# Fitting a helical minibinder to a YolD-like protein

The binder covers a patch of strands and loops on its target, a YolD-like family protein from Priestia. A loop presents a valine and a phenylalanine side by side, and the neighboring strands mix further hydrophobic side chains with charged ones. The 76-residue minibinder meets this surface with its second and third helices.

Target sequence: MKKWRPFATMPEQYIGLKEMINKQSEVAQPVLTEEQMEQMNFTLIEALHTNKQVYLTYYKRGQCITETGCIQFVDSLGELFVFIDDVFELKNKMRLSELIDVRFV

Starting binder: MSEEDVYRLMEEARRDAEEMLSASPREIARKVAMIRRHLSLINSYIERTGSEELDELLFPLLIDLLRMYLAGMARN

Here is the predicted structure of the unmutated complex.
């Protein structure tokens, strides 16, 4: 199973309420200044070349998420990059527009 | 490998991650290795087929798996 409790014990009203609560917990995407974006691009390129671990904070599905991992690839235009998480080592193709912060561990 | 196999691997990865919440560090490490293999197979299928639907499902799954990993580690 995929949930904490079997589906058979979960009333239909509870499932709908859970979805409503999740929607209410969404936050607006932080707006970055041009200086912040420029600094993040610089750090992203340094992380790529040094292969050092970073804390990566990004916005997706209404949430800000922070993970640790490494940068494997950066598009020459800086629109896309590939992040590999430390735990499961899954390659994630991400857009720079989703990035909020990157800093070395 | 079929699309049905991919959904099965996703469910297995989620189940393994849920078990990490009450597992020892050694068992957590073993489950992480299994999840890595499942995610690698899933990602390879998505890359071969270009499935946008499965790709959209993979990210929320990864986030859930990471959160359960962190919760399991914090209990030890």
């Amino acid at each position: 199973m995929k949930k904490w409790r079997p589906f058979a014990t979960m009333p239909e009203q509870y499932i709908g309420l859970k979805e409503m609560i999740n929607k209410q917990s969404e936050v607006a995407q932080p707006v970055l200044t041009e200086e912040q974006m420029e600094q993040m691009n610089f750090t992203l390129i340094e992380a790529l070349h040094t292969n050092k671990q970073v804390y990566l904070t990004y916005y997706k599905r209404g949430q800000c998420i922070t993970e640790t991992g490494c940068i494997q690839f950066v598009d020459s235009l800086g629109e896309l990059f590939v992040f590999i998480d430390d735990v499961f080592e899954l390659k994630n193709k991400m857009r720079l527009s989703e990035l909020i912060d990157v800093r070395f561990v | 490998m079929s699309e049905e196999d991919v959904y099965r691997l996703m469910e297995e990865a989620r189940r393994d991650a849920e078990e990490m919440l009450s597992a020892s560090p050694r068992e957590i490490a073993r489950k992480v290795a299994m999840i890595r293999r499942h995610l690698s197979l899933i990602n390879s299928y998505i890359e071969r087929t270009g499935s946008e639907e499965l790709d959209e499902l993979l990210f929320p799954l990864l986030i859930d798996l990471l959160r359960m990993y962190l919760a399991g580690m914090a209990r030890n």

Every structure and every effect described here comes from computational prediction, not measurement. Each candidate applies one or more replacements to the current lead, meaning the best design so far, and is compared with it.

## Candidate 1: L66N

L66N is predicted to render the binder less potent at binding the target. Binder Leu66, on helix 3, rests against target Glu67, Val87 and Phe88, whereas asparagine reaches only Phe88 in a shifted pose. A polar amide probably suits this largely hydrophobic spot poorly. The starting design remains the current lead.

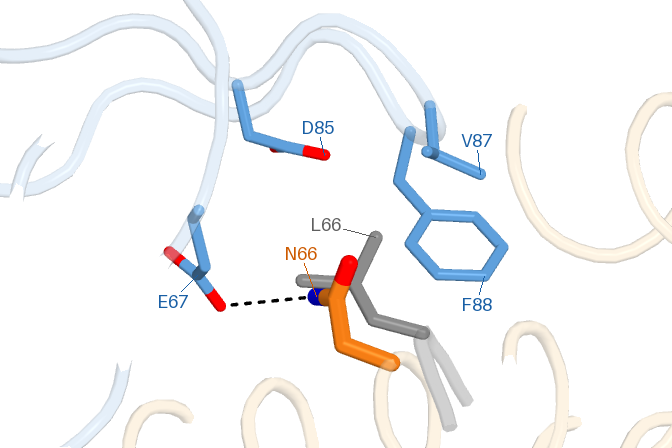
L66N beside target Glu67, Asp85, Val87 and Phe88, with the old side chain gray, the new one orange and target residues blue. Here and below, any dashes link polar atoms that lie close in one sampled model; the discussion ignores those that don't recur across predictions.

## Candidate 2: R14E/I35R

What R14E/I35R does to predicted binding is weaken it greatly. Binder Arg14 has no consistent target partner, while Ile35 lies against target Phe88. The candidate cannot be placed reliably and is dropped. A charge beside that aromatic ring is the likelier culprit, though neither replacement is tested alone.

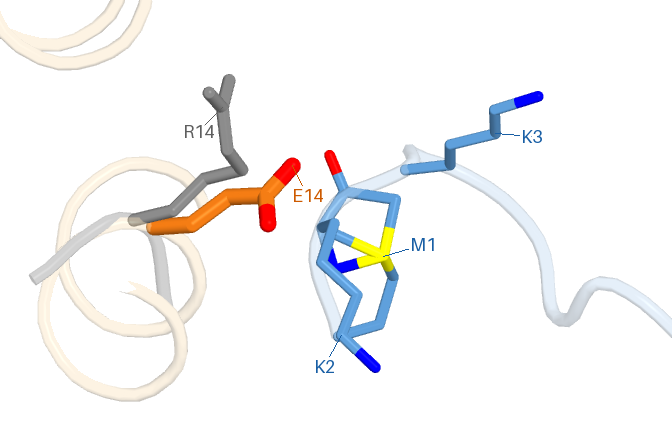
R14E, overlaid on the earlier pose, with target Met1, Lys2 and Lys3.

## Candidate 3: L65A/L66M

Basically, L65A/L66M pushes predicted binding upward. The pose adjusts, and binder Ala65 still touches target Phe88, as leucine did. Binder Met66 keeps target Val87 and Phe88 while trading Glu67 for Asp85. A small side chain next to a flexible one may help the helix settle against the loop. Both replacements enter the current lead.

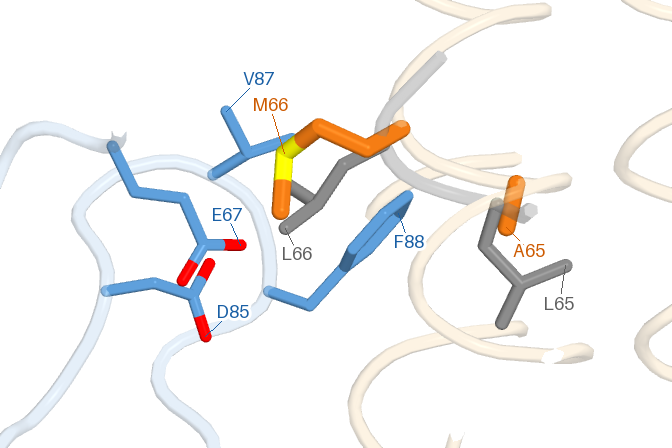
L65A/L66M with target Glu67, Asp85, Val87 and Phe88.

## Candidate 4: N43Y

N43Y makes modelled binding weaker. Binder Asn43, on helix 2, touches target Leu90 and hydrogen-bonds to the backbone of Lys91. Tyrosine gives up both interactions and simply leans on that lysine, suggesting that an amide fits the exposed backbone better than a bulky ring. Asparagine stays.

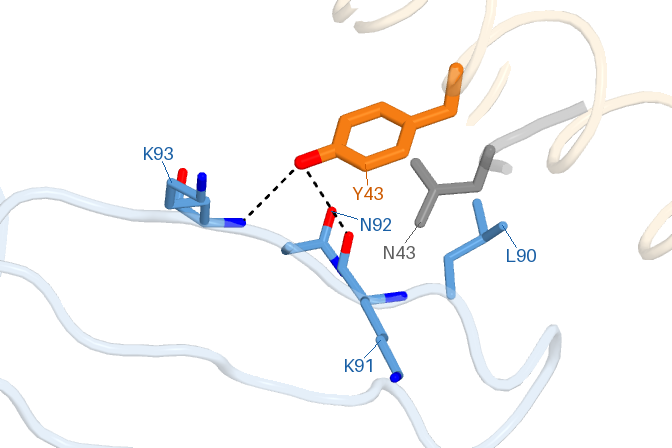
N43Y with target Leu90, Lys91, Asn92 and Lys93.

## Candidate 5: N43Q/L57F

N43Q/L57F renders the binder more potent in the prediction. Binder Gln43 preserves the backbone hydrogen bond to target Lys91 and lies against that residue instead of Leu90. Binder Phe57 loses leucine's faint contact with target Arg61.

As the pose moves, binder Glu47 and Asp55 gain salt bridges to target Lys91 and Lys93 respectively, while binder Leu39 leaves target Phe88. The longer amide may permit this arrangement, but the credit belongs to the pair, and both are carried forward.

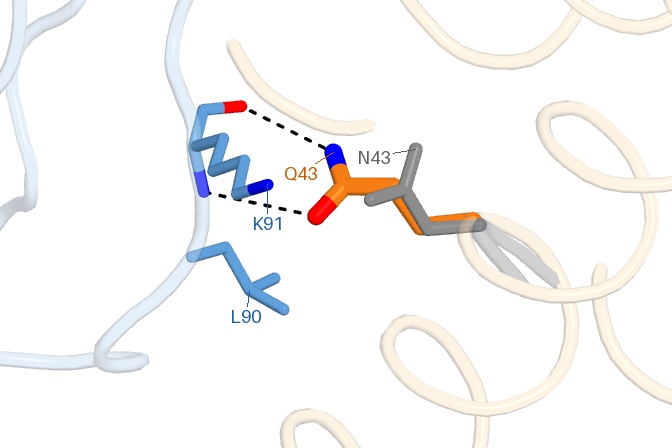
N43Q with target Leu90 and Lys91, the old binder overlaid on the new pose.

## Candidate 6: R36W/Q43W

What R36W/Q43W does to computed binding is weaken it sharply, leaving no dependable pose. In the current lead, which stands, binder Arg36 lies against target Phe88 and forms a salt bridge with Glu89, while binder Gln43 bonds to the target backbone. Tryptophan offers neither the charge nor the amide, so either replacement could be responsible.

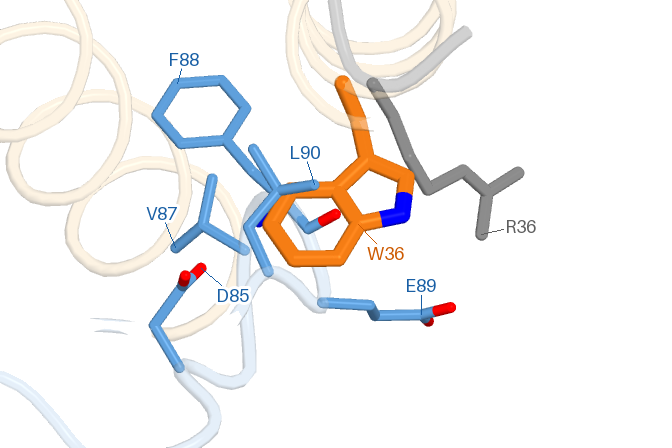
R36W, overlaid on the earlier pose, with target Val87, Phe88 and Glu89.

## Candidate 7: Q43N/D64S

Basically, Q43N/D64S pushes expected binding downward. Binder Asn43 touches target Leu90 without glutamine's hydrogen bond, and binder Ser64 exchanges a salt bridge to target Arg61 for contact with Met20. The binder shifts, bringing helix 1 against target Tyr14, Gly16 and Leu17, but this apparently cannot offset the lost polar interactions. Neither replacement is kept.

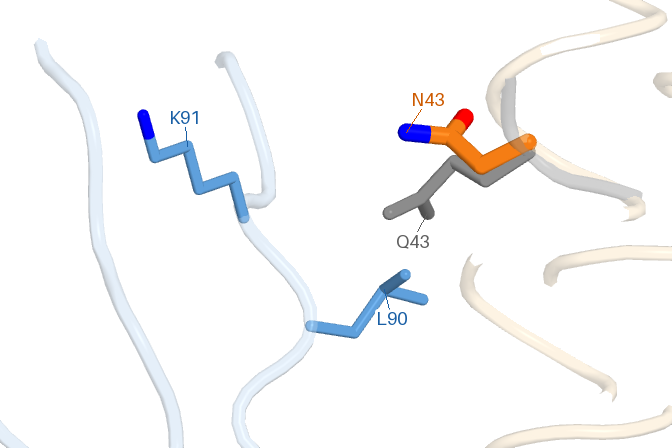
Q43N with target Leu90 and Lys91, the old binder overlaid on the new pose.

## Candidate 8: L21V

L21V makes predicted binding essentially no different. Binder Leu21, on helix 1, touches target Leu17, whereas the shorter valine finds no lasting partner as the pose shifts. That contact appears dispensable, and the current lead is unchanged.

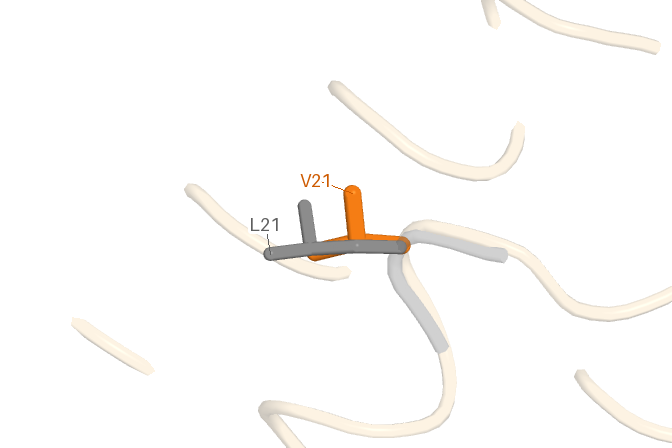
L21V, the old binder overlaid on the new pose, with no target residue near enough to draw.

## Candidate 9: Y69L

Y69L is expected to render the binder far less potent. Both tyrosine and leucine at this helix 3 position touch target Val87, so the local contacts alone do not explain the drop. The pose moves and binder Val32 loses that same valine, hinting that the larger ring helps seat the helices. Tyrosine stays.

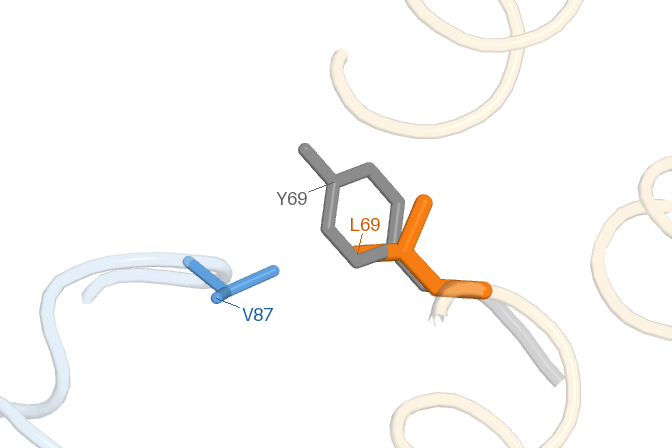
Y69L with target Val87, the old binder overlaid on the new pose.

## Candidate 10: I63W/R75F

What I63W/R75F does to modelled binding is weaken it severely. Binder Ile63 meets target Tyr58, while tryptophan lies against Asp85, Phe88 and Leu90 in an altered pose. Binder position 75 has no regular partner before or after. The bulky indole may displace helix 3, though its effect is not isolated. The pair is discarded.

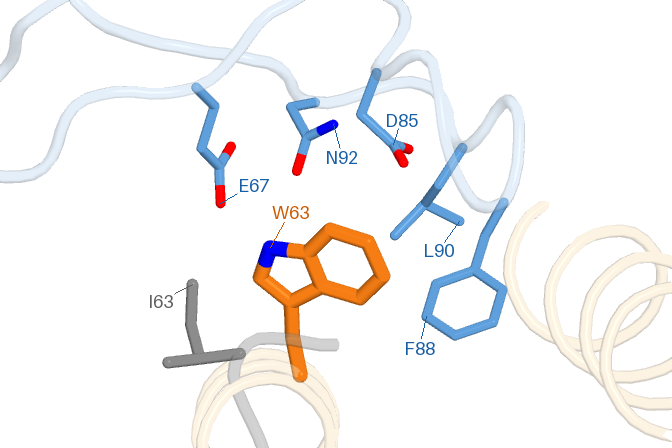
I63W with target Asp85, Phe88 and Leu90, the old binder overlaid on the new pose.

## Candidate 11: R36Q

Basically, R36Q pushes predicted binding far downward, and no reliable complex emerges. This single replacement shows the value of binder Arg36, which stays. Glutamine is shorter and neutral, so it cannot reproduce the salt bridge to target Glu89 and probably covers Phe88 less well.

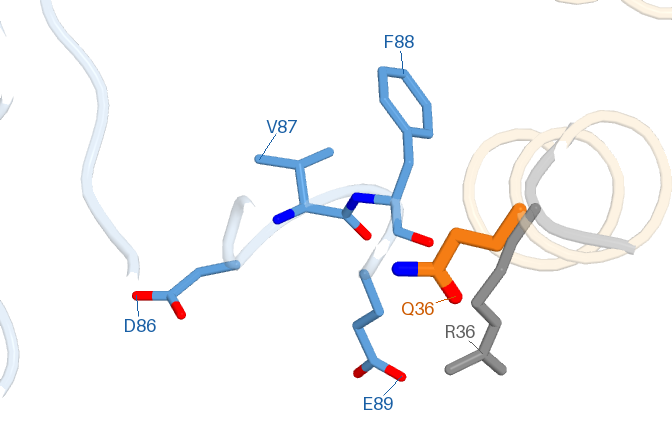
R36Q, overlaid on the earlier pose, with target Asp86, Val87, Phe88 and Glu89.

## Candidate 12: Q43D/I63V

Q43D/I63V makes computed binding much weaker, with the binder's placement uncertain. Unlike binder Gln43, aspartate has no side-chain hydrogen to donate, which could break the bond to the target's Lys91 backbone. Valine may also fall short of target Tyr58, which binder Ile63 reaches. The effects cannot be separated, and neither replacement is kept.

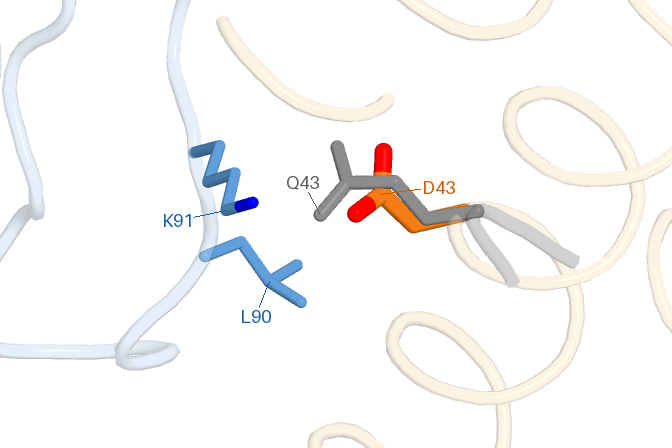
Q43D, overlaid on the earlier pose, with target Leu90 and Lys91.

## Candidate 13: E47L/P60A

E47L/P60A renders the binder neither appreciably more nor less potent in the prediction. Binder Leu47 loses the salt bridge to target Lys91, and binder position 60 goes from grazing target Arg61 to grazing Leu17. In the shifted pose, binder Glu56 gains a salt bridge to target Arg61, perhaps compensating. The current lead stands.

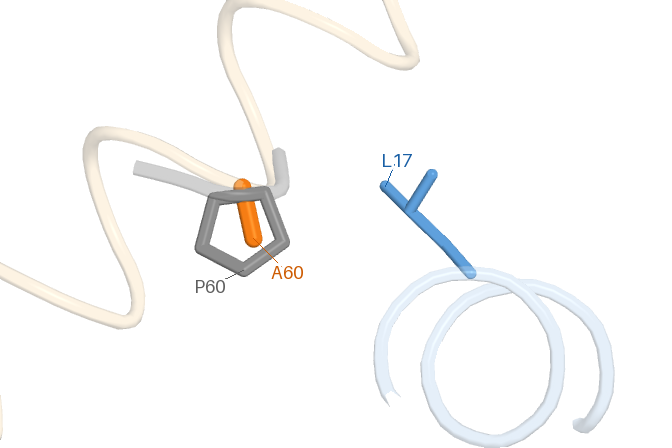
P60A with target Leu17, the old binder overlaid on the new pose.

## Candidate 14: L70F

What L70F does to expected binding is leave it about as is. Binder Leu70 only brushes target Ile65 and Thr66, while phenylalanine settles against Val87. The accompanying shift adds hydrophobic contacts but loses the salt bridges to target Lys91 and Lys93, apparently an even trade. Leucine stays.

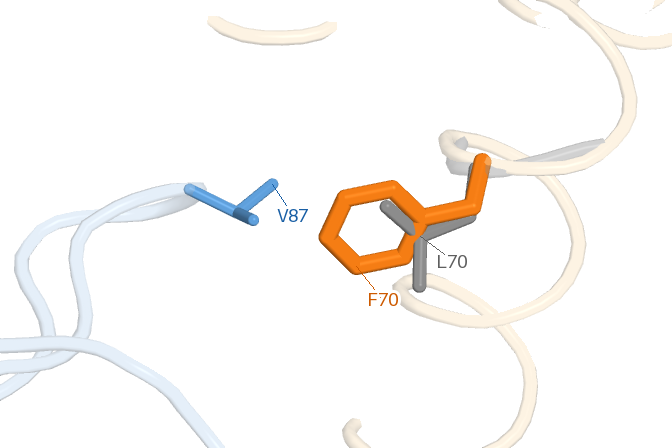
L70F with target Val87, the old binder overlaid on the new pose.

## Candidate 15: A65W

Basically, A65W pushes modelled binding steeply downward. Binder Ala65 sits against target Phe88, but with tryptophan the binder adopts a different pose, placing the new ring on target Leu17. There is probably too little room for an indole beside the loop, and alanine is retained.

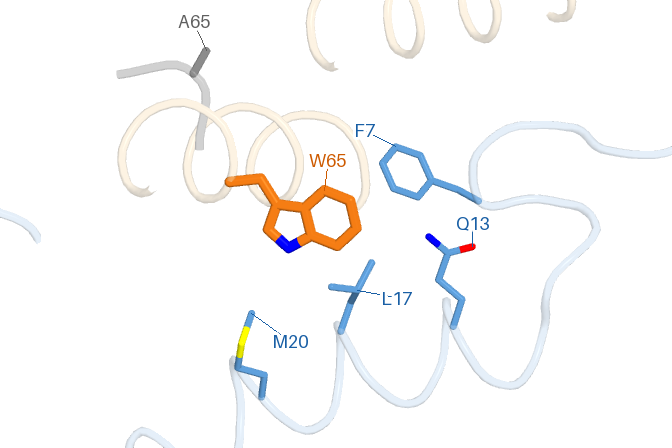
A65W with target Phe7, Gln13, Leu17 and Met20, the old binder overlaid on the new pose.

## Candidate 16: E47D

E47D makes predicted binding weaker and is not kept. Aspartate retains the charge of binder Glu47 but is shorter, and the salt bridge to target Lys91 disappears as the pose moves. Candidate 13 loses that bridge without a clear penalty, so this contact is an incomplete explanation.

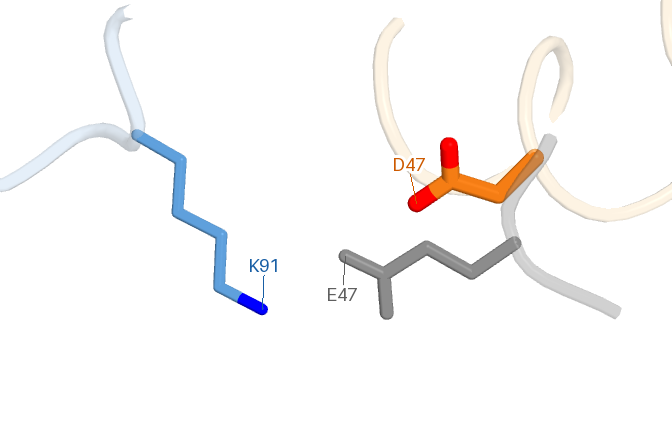
E47D with target Lys91.

## Candidate 17: L39F/D64P

L39F/D64P is predicted to render the binder far less potent, with no trustworthy pose. Binder Leu39 touches target Leu90, and binder Asp64 pairs with target Arg61. Phenylalanine might crowd the interface, while proline removes the charge and may distort helix 3. Either could matter, and both are dropped.

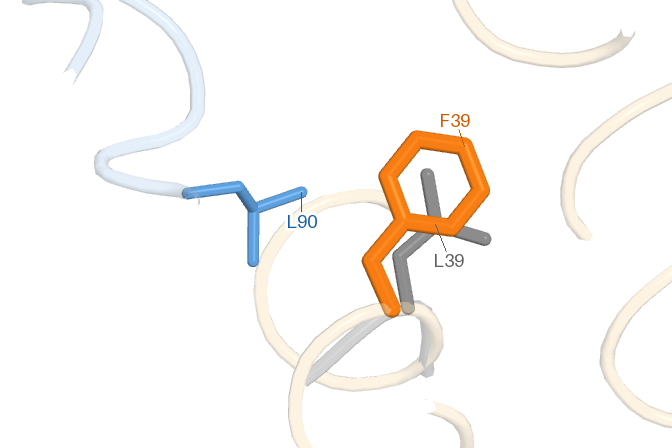
L39F, overlaid on the earlier pose, with target Leu90.

## Candidate 18: L70R

What L70R does to computed binding is weaken it. Binder Arg70 swaps leucine's glancing contacts for a salt bridge to target Glu67, while the shifted binder loses its bridges to target Lys91 and Lys93. L70F tolerates those losses, so the added cost may lie in shielding arginine's charge from water. The current lead holds.

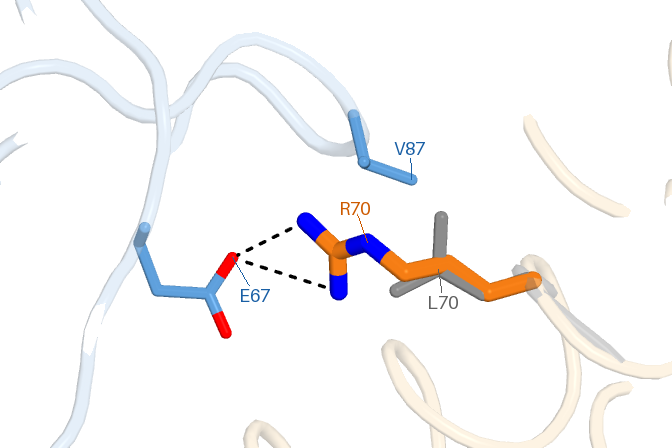
L70R with target Glu67 and Val87, the old binder overlaid on the new pose.

## Candidate 19: L62Y

Basically, L62Y pushes predicted binding far upward. Binder Leu62, on helix 3, touches only target Leu90. Tyrosine keeps that contact, adds target Phe88, and hydrogen-bonds to Glu67 and Asp85. It seems to match this mixed surface, offering a ring to the hydrophobic residues and a hydroxyl to the acids.

The pose shifts, returning binder Leu39 to target Phe88 and binder Phe59 to target Tyr58, while the bridges to target Lys91 and Lys93 are lost. L62Y joins the current lead.

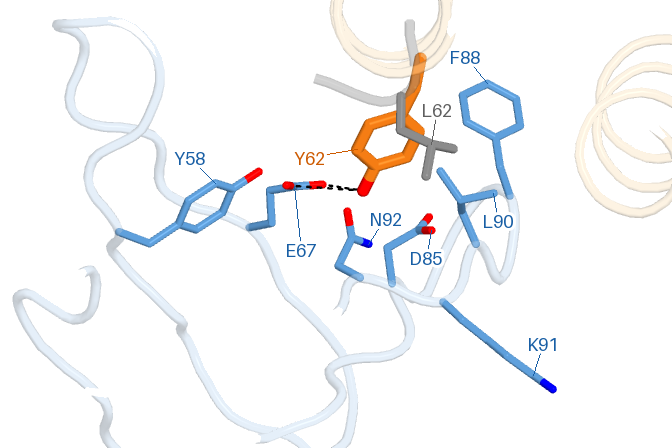
L62Y with target Tyr58, Glu67, Asp85, Phe88 and Leu90.

## The resulting design

Candidate 19 is the best overall. It carries N43Q/L57F/L62Y/L65A/L66M and is predicted to bind far more strongly than the starting design, through a confidently modelled interface.

Final binder: MSEEDVYRLMEEARRDAEEMLSASPREIARKVAMIRRHLSLIQSYIERTGSEELDEFLFPLYIDAMRMYLAGMARN

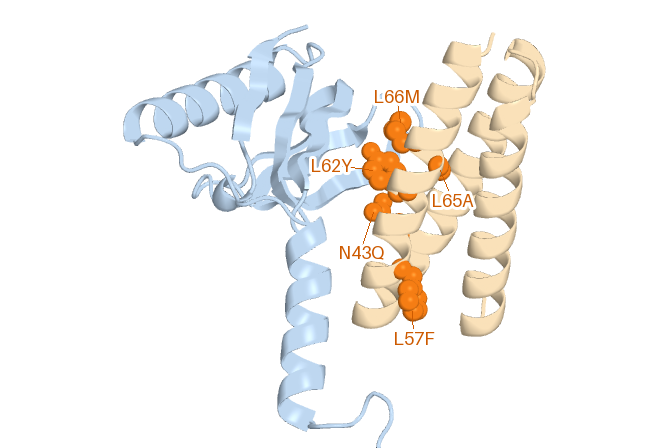
The final complex, with the target pale blue, the binder pale orange and side chains that differ from the start as orange spheres.

## What this target wants from a binder

The predictions favor a hydrophobic cradle around target Val87 and Phe88, built from binder Val32, Ile35, Leu39, Ala65, Met66 and Tyr69. Alanine and methionine are favored as a pair, and position 69 prefers tyrosine to leucine. Alongside, binder Phe59 and Ile63 cover target Ile65.

Around that core, they favor precisely placed polar groups: binder Tyr62 for target Glu67 and Asp85, binder Arg36 for target Glu89, and an amide at binder position 43 for the target's Lys91 backbone. The outlying salt bridges to target lysines appear more negotiable.

They disfavor removing the binder's Arg36, or introducing tryptophan at 65, asparagine at 66, tyrosine at 43, aspartate at 47 or arginine at 70. Arginine at 35, tryptophan at 63 and proline at 64 also look risky, although each is seen only alongside another replacement.